Mutating an antibody Fv against an RNA-binding S4 domain protein

The target was the RNA-binding S4 domain protein from Hyphomicrobiales, whose residues are written without a prefix: MTERQRLDKWLWFARVVKTRTLAARLVTDGHVRLNSQKVTTPAKPIGAGDILTIALETKVRVLRVVAPGLRRGGYPEAKLLFEELTEDDAAVTKIPLEP

The starting Fv had a heavy chain (H:) and a light chain (L:), each numbered sequentially: VH: DVQLQESGPSLVKPSQTLSLTCSVTGDSITNEYWSWIRKFPGNRLEYMGYVHDDDDIHYNPSLKSRISITRDTSKNQYYLDLNSVTTEDTATYYCANLSRSYWGQGTLVTVSA VL: DIVLTQSPATLSVTPGNSVSLSCRASQSVSNLLHWYQQKSHESPRLLIKYASLLASGIPSRFRGRGRGTRFRLSINSVETEDFGMYFCQQDRSSLQTFGGGTKLEIK

A model of the two together, with the target as the first chain:
């Protein structure tokens, strides 16, 4: 198994949110799906290849996890942790996204 | 649909500051990475930097002493200031969100006496 | 800096034929290599992201391949709207860089 990391910590390292507290709240409030399944446990382990759908206040992000983070660095470091997908990418490939 | 539009002067004198505005319509600029890219005569592209929020900014090291990228979320705009320009800064300037593949139409800025 | 070298500089092709464009990186960029098209008087348009993922709205005749330092963009059955400049761009380093471009022109 590849190394796994807590969802809330990963979201913070990936700069999806500004603070670790906001990351945990985002998860507990039900705004994150892991492989199309809603997750509410901030400590949920995630690893390379997992797909996260993240409902933010003004937008939705779809991220494929590439690696665990080592620290919260700047964006040039954070962008290496994921691949940014779009909902259109999933629709174009005709691979269904489960709610 | 999202649209980006650059605005600012087309002619700037050497030693002055080049100031450009990118106006974004169709979506909020919050929680997104907004970049400036320029294309020199001869088709060479140069990444200049981005802004995300006030604390999440990154500049091309070759420009770091002269560049400032800022935003105003109330106007849904972000800005480029490039100080102390020379004729080598003559280029077409684009605002862009690279992760969403949004680009402005580009604006040609000529630096000439 | 990571230097991207594109070849050939110019590629002449008759519509209907297929072509392949190369981009070589001076050091590994993993799959963090993207392809753009730019036609005269237009903004760059993303074609391929992450080396091989077709961008939204891009025809399937465009295909990207590669990993590490060697990348190719293929266009099957070139159409007249495909003529223009093609750039690769790496996103691995903190300083993003672009290749010098390949001009695709009618033979």
């Amino acid at each position: 198994m590849t190394e796994r990391q807590r969802l809330d910590k990963w979201l913070w390292f990936a700069r999806v949110v500004k603070t670790r507290t906001l990351a945990a709240r985002l998860v507990t409030d039900g705004h994150v799906r892991l492989n199309s399944q809603k997750v509410t446990t901030p400590a949920k382990p995630i690893g390379a290849g997992d797909i996260l759908t993240i409902a933010l206040e003004t937008k939705v992000r779809v991220l494929r996890v590439v690696a665990p983070g080592l620290r919260r660095g700047g964006y040039p470091e954070a962008k290496l942790l994921f691949e940014e997908l779009t909902e259109d990418d999933a629709a174009v490939t005709k691979i269904p996204l489960e709610p | 649909d999202v649209q980006l539009q650059e605005s600012g002067p087309s002619l700037v004198k050497p030693s002055q500051t080049l100031s450009l505005t990118c106006s974004v319509t169709g979506d909020s600029i919050t929680n997104e990475y907004w970049s400036w890219i320029r294309k020199f005569p001869g088709n060479r592209l140069e990444y200049m930097g981005y802004v995300h929020d006030d604390d999440d900014i990154h500049y091309n090291p070759s420009l770091k002493s002269r560049i400032s990228i800022t935003r105003d979320t109330s106007k849904n705009q972000y800005y480029l200031d490039l100080n102390s320009v020379t004729t080598e800064d003559t280029a077409t300037y684009y605002c862009a969100n690279l992760s969403r593949s949004y680009w402005g139409q580009g604006t040609l800025v000529t630096v000439s006496a | 800096d990571i230097v991207l070298t594109q070849s050939p500089a110019t590629l002449s092709v008759t519509p209907g034929n297929s072509v392949s464009l190369s981009c070589r990186a001076s050091q590994s960029v993993s799959n963090l290599l993207h392809w753009y098209q730019q036609k005269s008087h237009e903004s760059p348009r993303l074609l391929i992201k992450y080396a091989s993922l077709l961008a939204s709205g891009i025809p399937s005749r465009f295909r990207g391949r590669g990993r590490g330092t060697r990348f190719r963009l293929s266009i099957n059955s070139v159409e007249t709207e495909d003529f223009g400049m093609y750039f690769c761009q790496q996103d691995r380093s903190s300083l993003q860089t672009f290749g010098g471009g390949t001009k695709l022109e009618i033979k």

Every structure and outcome described here was computed, and no binding was measured.

In the first step, L:L53F scored far below the starting design. The leucine, in CDR-L2, had only grazed L85 and D89, yet with phenylalanine the complex could not be placed with confidence. A rigid ring may have fitted this spot poorly, although such faint contacts did little to explain so large a drop.

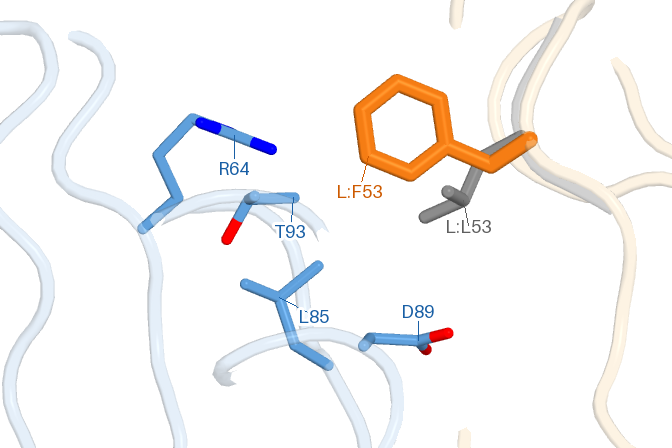
L:L53F is shown near L85 and D89, with the old side chain in gray, the new one in orange and the target's residues in blue. Only one of the repeated predictions is pictured each time, with dashes for its possible hydrogen bonds; the discussion ignores those that don't recur across predictions.

Next came H:N31D, which scored above the starting design and became the running best. This CDR-H1 residue hydrogen-bonded to K59 through its backbone both before and after the mutation. Aspartate has nearly the shape of asparagine but carries a negative charge, which probably suited a surface bearing K59 and K18. No new salt bridge appeared, so any electrostatic benefit presumably acted at longer range.

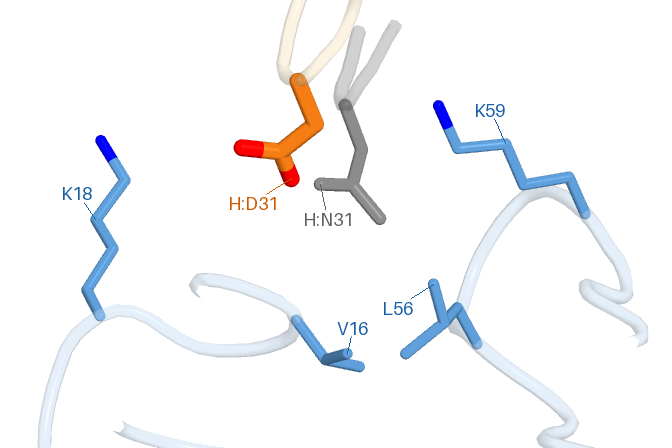
H:N31D is shown with V16, K18, L56 and K59.

With L:D91R, the design scored far below the running best. The CDR-L3 aspartate had packed against the helical residue K79, formed a salt bridge with it and hydrogen-bonded to it through the backbone. The variant had no reliable pose. Putting a long, positive side chain beside that lysine likely turned attraction into repulsion and crowding.

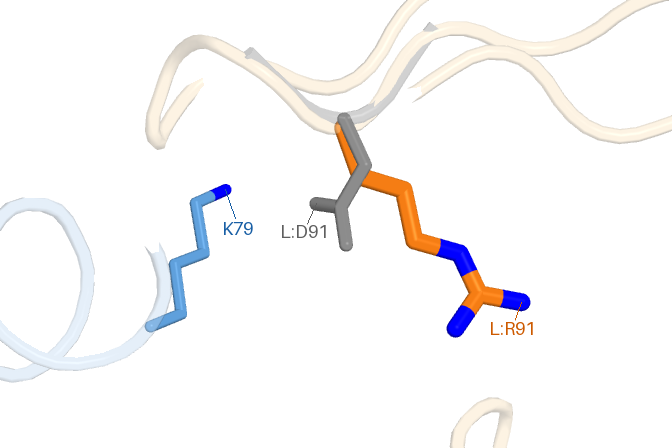
L:D91R is shown beside K79, with the variant laid onto the earlier design's pose.

L:L53Q scored far below the running best as well. Leucine had been brushing L85, and the glutamine variant gave no dependable binding mode. Losing a compact nonpolar side chain may have mattered, but the slight contact again left the size of the effect unexplained.

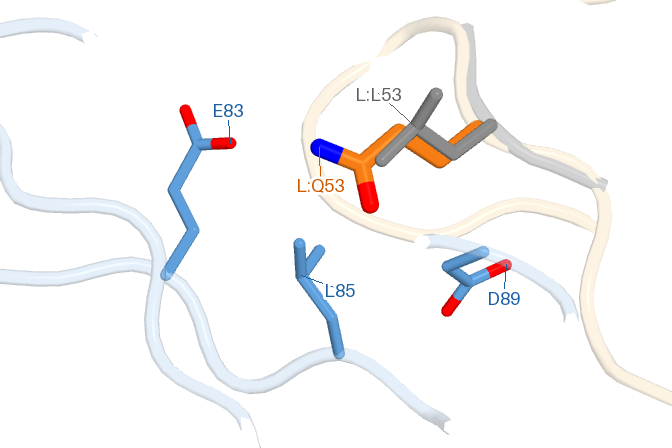
L:L53Q is overlaid on the earlier design's pose, near E83, L85 and D89.

The step to L:Y50F produced a design that scored far below the running best. This CDR-L2 tyrosine had rested against E83 and hydrogen-bonded to the backbone of E84, both in a target strand. Phenylalanine keeps the ring and lacks only the hydroxyl, yet the placement of the antibody became uncertain. The hydroxyl's bond to the strand was therefore probably an important anchor.

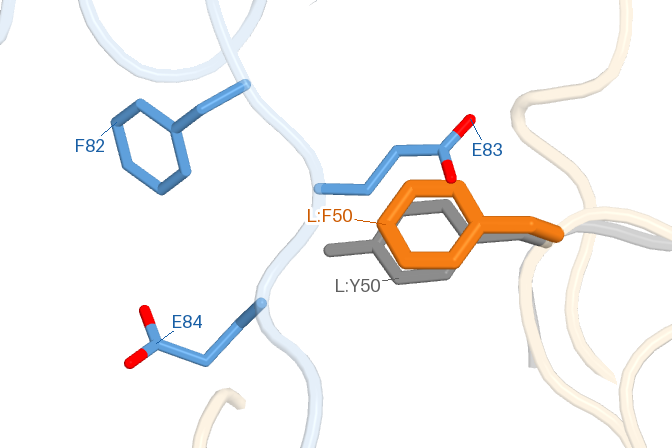
L:Y50F is shown with F82, E83 and E84, superimposed on the earlier design's pose.

L:S94R scored below the running best. The small CDR-L3 serine had sat against P76, and no trustworthy pose emerged with arginine. The larger side chain may have lacked room beside the proline, and its charge may have been unwelcome near K79.

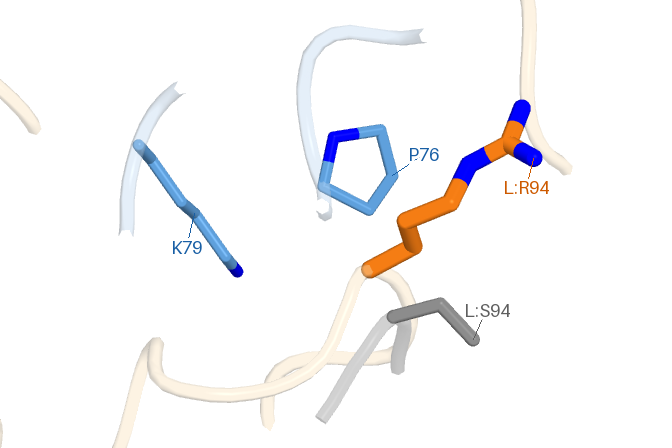
L:S94R is laid onto the earlier design's pose, beside P76 and K79.

The design carrying L:Q96Y scored above the running best and replaced it. Glutamine at this CDR-L3 position had hardly reached K79, whereas tyrosine packed against it. An aromatic ring offers a broad surface for the hydrocarbon portion of a lysine, which may account for the gain. Meanwhile L:D91 lost its packing and salt bridge with K79, and H:D53 lost its salt bridge with K18. Evidently a design could improve without the L:D91 salt bridge, so the earlier result with arginine there probably reflected more than the loss of that pair.

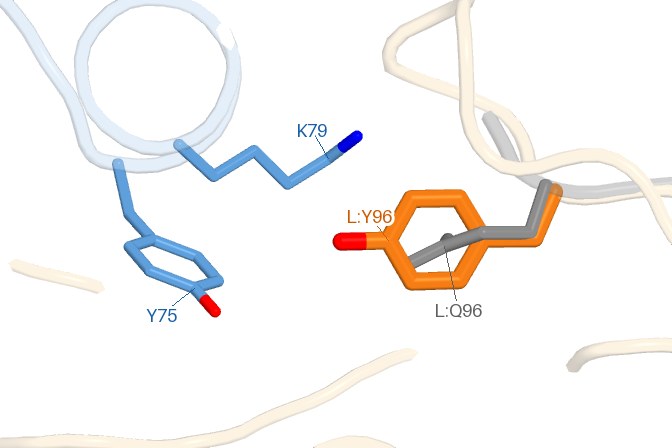
L:Q96Y is shown with Y75 and K79.

When H:D31W was tried, it scored far below the running best. The aspartate's backbone bond to K59 gave way to a different arrangement, in which tryptophan packed against V16, V17 and K18 and hydrogen-bonded to the backbone of V16. H:Y33 also gained a hydrogen bond to R15. These additions apparently did not make up for removing the negative charge and shifting the residue's contacts away from K59. More contact did not mean a better predicted interface.

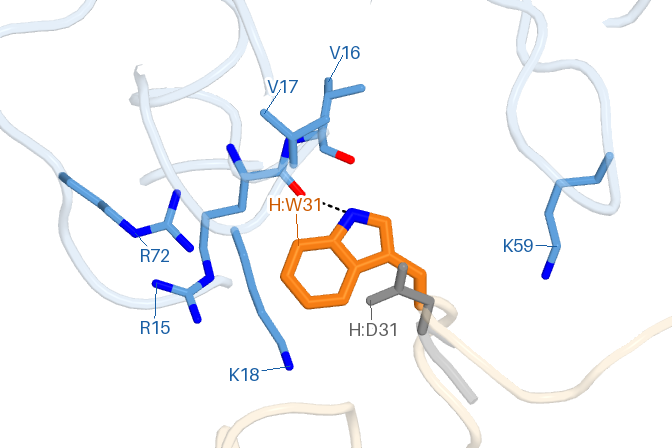
H:D31W is shown with R15, V16, V17, K18 and K59.

At the same position, H:D31P scored far below the running best. Where aspartate had supported the backbone bond to K59, proline left the complex without a well-defined pose. Proline removes the charge, lacks a backbone NH and restricts the shape of a loop. Together, the variants at this position suggested a preference for a small polar residue, ideally an acidic one.

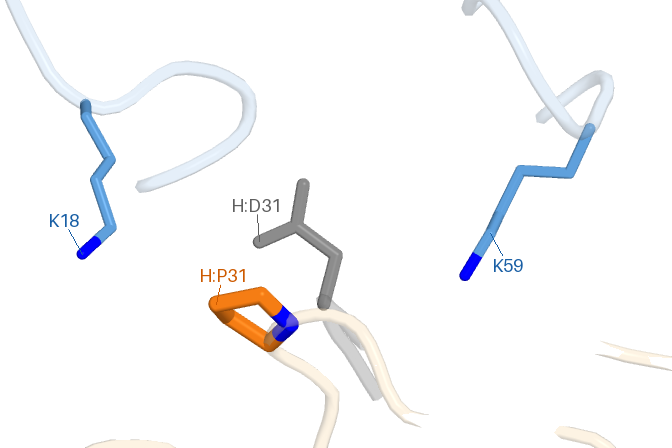
H:D31P is shown with K18 and K59.

L:L32R scored far above the running best and was carried forward. The CDR-L1 leucine had made only glancing contact with L80. Arginine packed against K79 and L80 and hydrogen-bonded to the backbones of K79 and F82. Its long stem can lie along other side chains while its guanidinium group donates hydrogen bonds to carbonyl oxygens, a combination that seemed well suited to this junction of helix and strand. Unlike arginine at L:91, it was favored despite the nearby lysine, probably because it could reach those backbone acceptors.

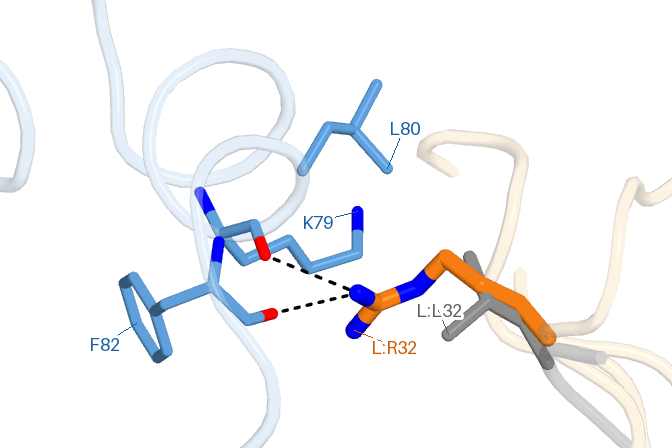
L:L32R is shown with K79, L80 and F82.

A return to CDR-L2 with L:L53S gave a design that scored below the running best. By this stage the leucine packed against D89, and the shorter serine kept no consistent contact with the target. The loss of that packing was a plausible cause.

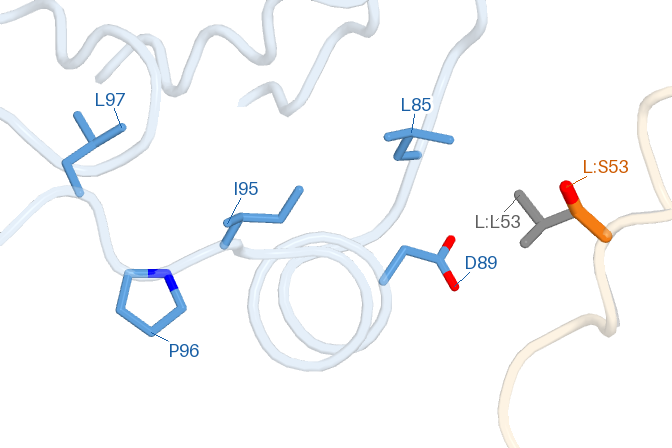
L:L53S is shown with L85, D89, I95, P96 and L97.

H:Y33F also scored below the running best. Both rings packed against Y75 from CDR-H1, while the backbone hydrogen bond to K59 moved from H:D31 to H:T30. The tyrosine hydroxyl had no hydrogen bond of its own to the target in the running best, so the contacts did not clearly explain the decline. It may have helped to position the loop.

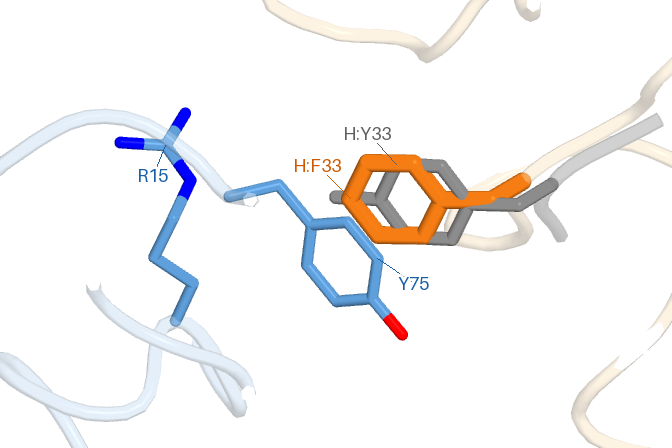
H:Y33F is shown with R15 and Y75.

The mutation H:E32D scored about level with the running best and was not kept. The CDR-H1 glutamate had both packed against K59 and formed a salt bridge with it, and the shorter aspartate retained only the salt bridge. The backbone bond to K59 again passed from H:D31 to H:T30, and L:R32 stopped packing against K79. In exchange, H:S99 packed against E84 and H:R100 hydrogen-bonded to the backbone of V60. Either acid seemed adequate as long as the charge pair survived.

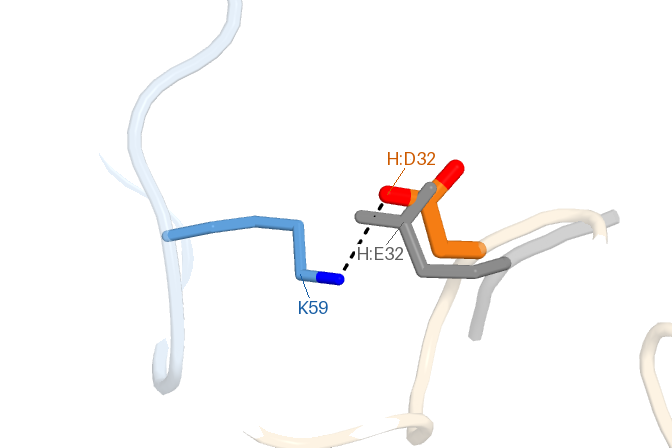
H:E32D is shown beside K59.

After H:Y50G, the design scored about the same as the running best, which stayed in place. Glycine gave up the CDR-H2 tyrosine's packing against Y75, but H:H52 moved into contact with that ring. Around K59, H:D27 gained a salt bridge and H:S28 a backbone hydrogen bond, while the bond from H:D31 disappeared. These replacements may explain how so large a side chain could be removed with no clear cost.

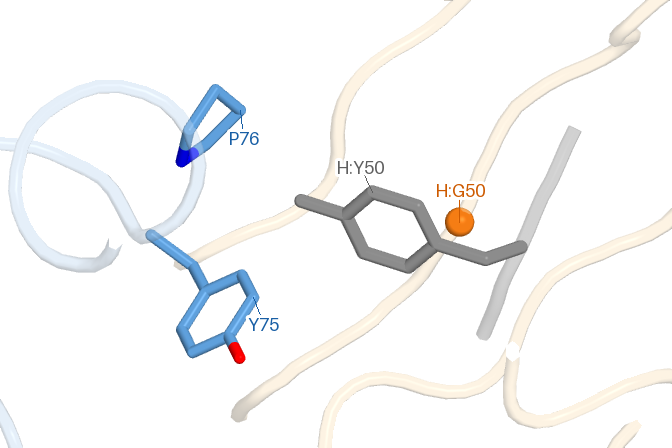
H:Y50G is shown with Y75 and P76.

L:L54M scored neither clearly above nor below the running best, and leucine was retained. Both residues only skimmed D89 from CDR-L2. Exchanging one nonpolar side chain for another at the rim of the interface appeared to matter little.

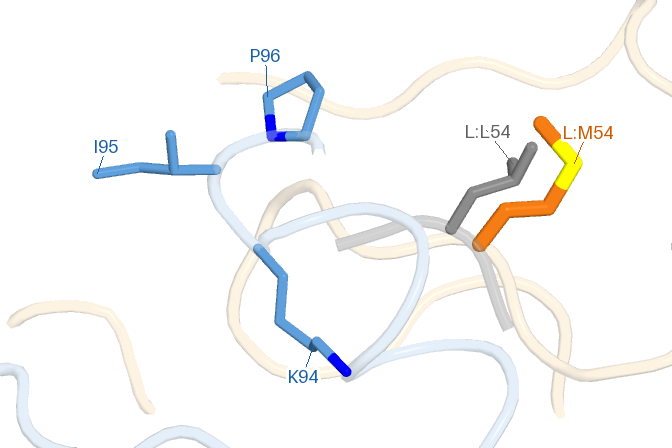
L:L54M is shown with K94, I95 and P96.

With L:L53W, the design scored below the running best. Tryptophan kept the leucine's packing against D89 and extended it to T93 and L97, near the target's C-terminus, but the added contact brought no benefit. Since aromatic and polar replacements had all fared worse, the position seemed to suit a medium-sized aliphatic side chain, though the contacts did not show why.

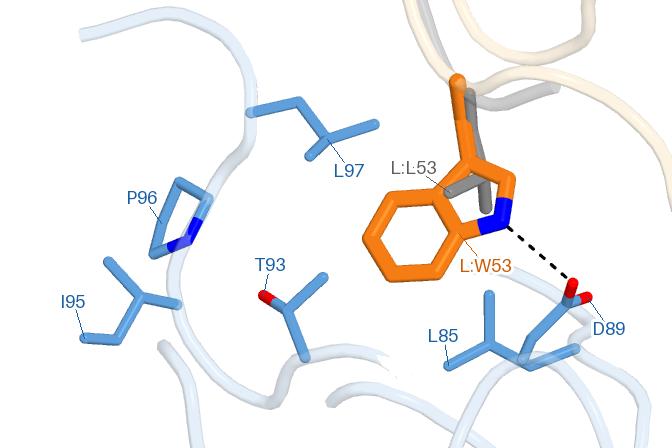
L:L53W is shown with L85, D89, T93 and L97.

H:E32Y scored below the running best. Tyrosine still packed against K59 but could not form the glutamate's salt bridge. H:D31 traded its backbone bond to K59 for packing, and H:R100 no longer held its positive charge close to that lysine. Relief of this possible repulsion was apparently not enough. Set beside the level result for aspartate, the step pointed to charge as the main contribution of H:E32.

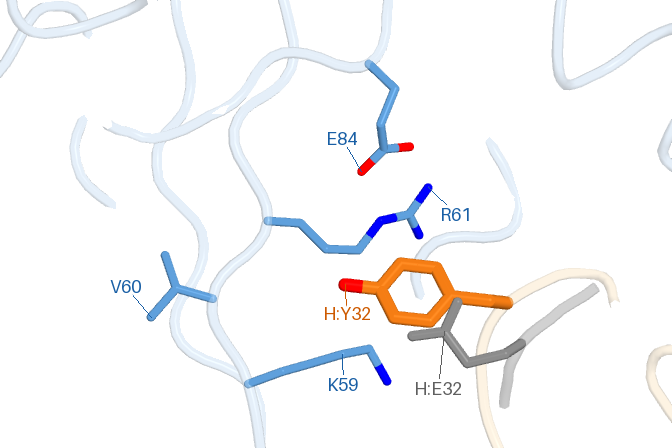
H:E32Y is shown with K59, V60, R61 and E84.

L:S52D scored on a par with the running best and was not adopted. Neither serine nor aspartate made lasting contact with the target from this CDR-L2 position, so the added charge seemed to have no partner.

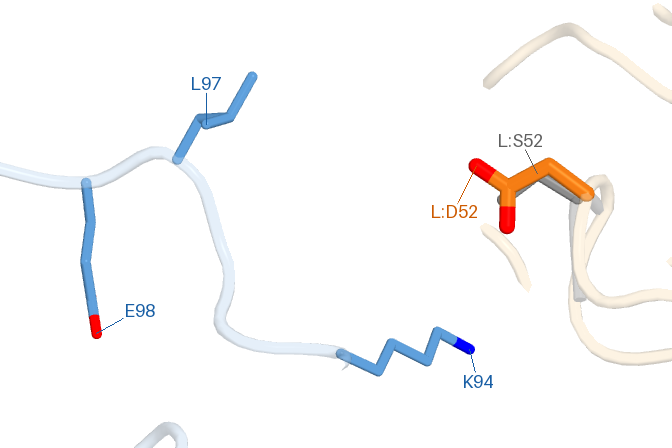
L:S52D is shown with K94, L97 and E98.

The best design overall was H:N31D + L:Q96Y + L:L32R, which scored far above the start and had a confidently predicted interface: VH: DVQLQESGPSLVKPSQTLSLTCSVTGDSITDEYWSWIRKFPGNRLEYMGYVHDDDDIHYNPSLKSRISITRDTSKNQYYLDLNSVTTEDTATYYCANLSRSYWGQGTLVTVSA VL: DIVLTQSPATLSVTPGNSVSLSCRASQSVSNRLHWYQQKSHESPRLLIKYASLLASGIPSRFRGRGRGTRFRLSINSVETEDFGMYFCQQDRSSLYTFGGGTKLEIK

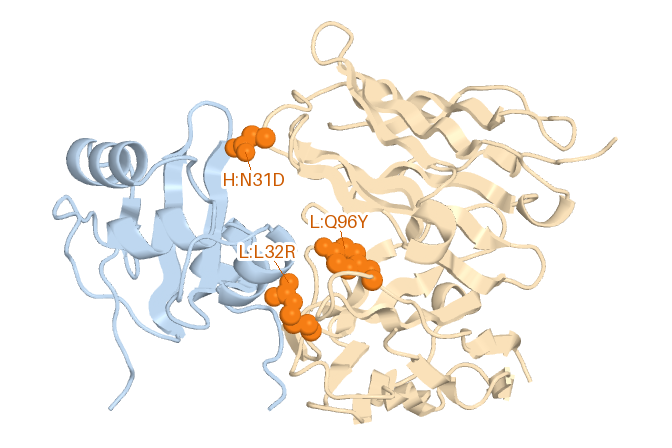
The whole final complex is shown with the target in pale blue, the binder in pale orange and the side chains that differ from the start as orange spheres.

Taken together, the predictions favored a light chain that gripped the stretch from K79 to E84. L:R32 gave the largest gain, apparently by combining packing with hydrogen bonds to the target's backbone. L:Y96 supplied an aromatic surface for K79, L:D91 a backbone bond to it, and L:Y50 a hydroxyl for the backbone of E84. Leucine was preferred at L:53 beside D89, and serine over arginine at L:94 beside P76.

On the heavy chain, the predictions favored acidic residues facing the target's basic surface, with aspartate at H:31 and either acid at H:32 near K59. H:D53 and H:D56 paired with K18 and R15 in the final model, although neither was varied. Tyrosine was preferred at H:33 against Y75, while H:50, L:52 and L:54 tolerated the mutations tried. The changes to avoid, by these predictions, were arginine at L:91 or L:94, tryptophan or proline at H:31, loss of the charge at H:32, removal of the hydroxyl from L:Y50 or H:Y33, and aromatic or polar replacements for L:L53.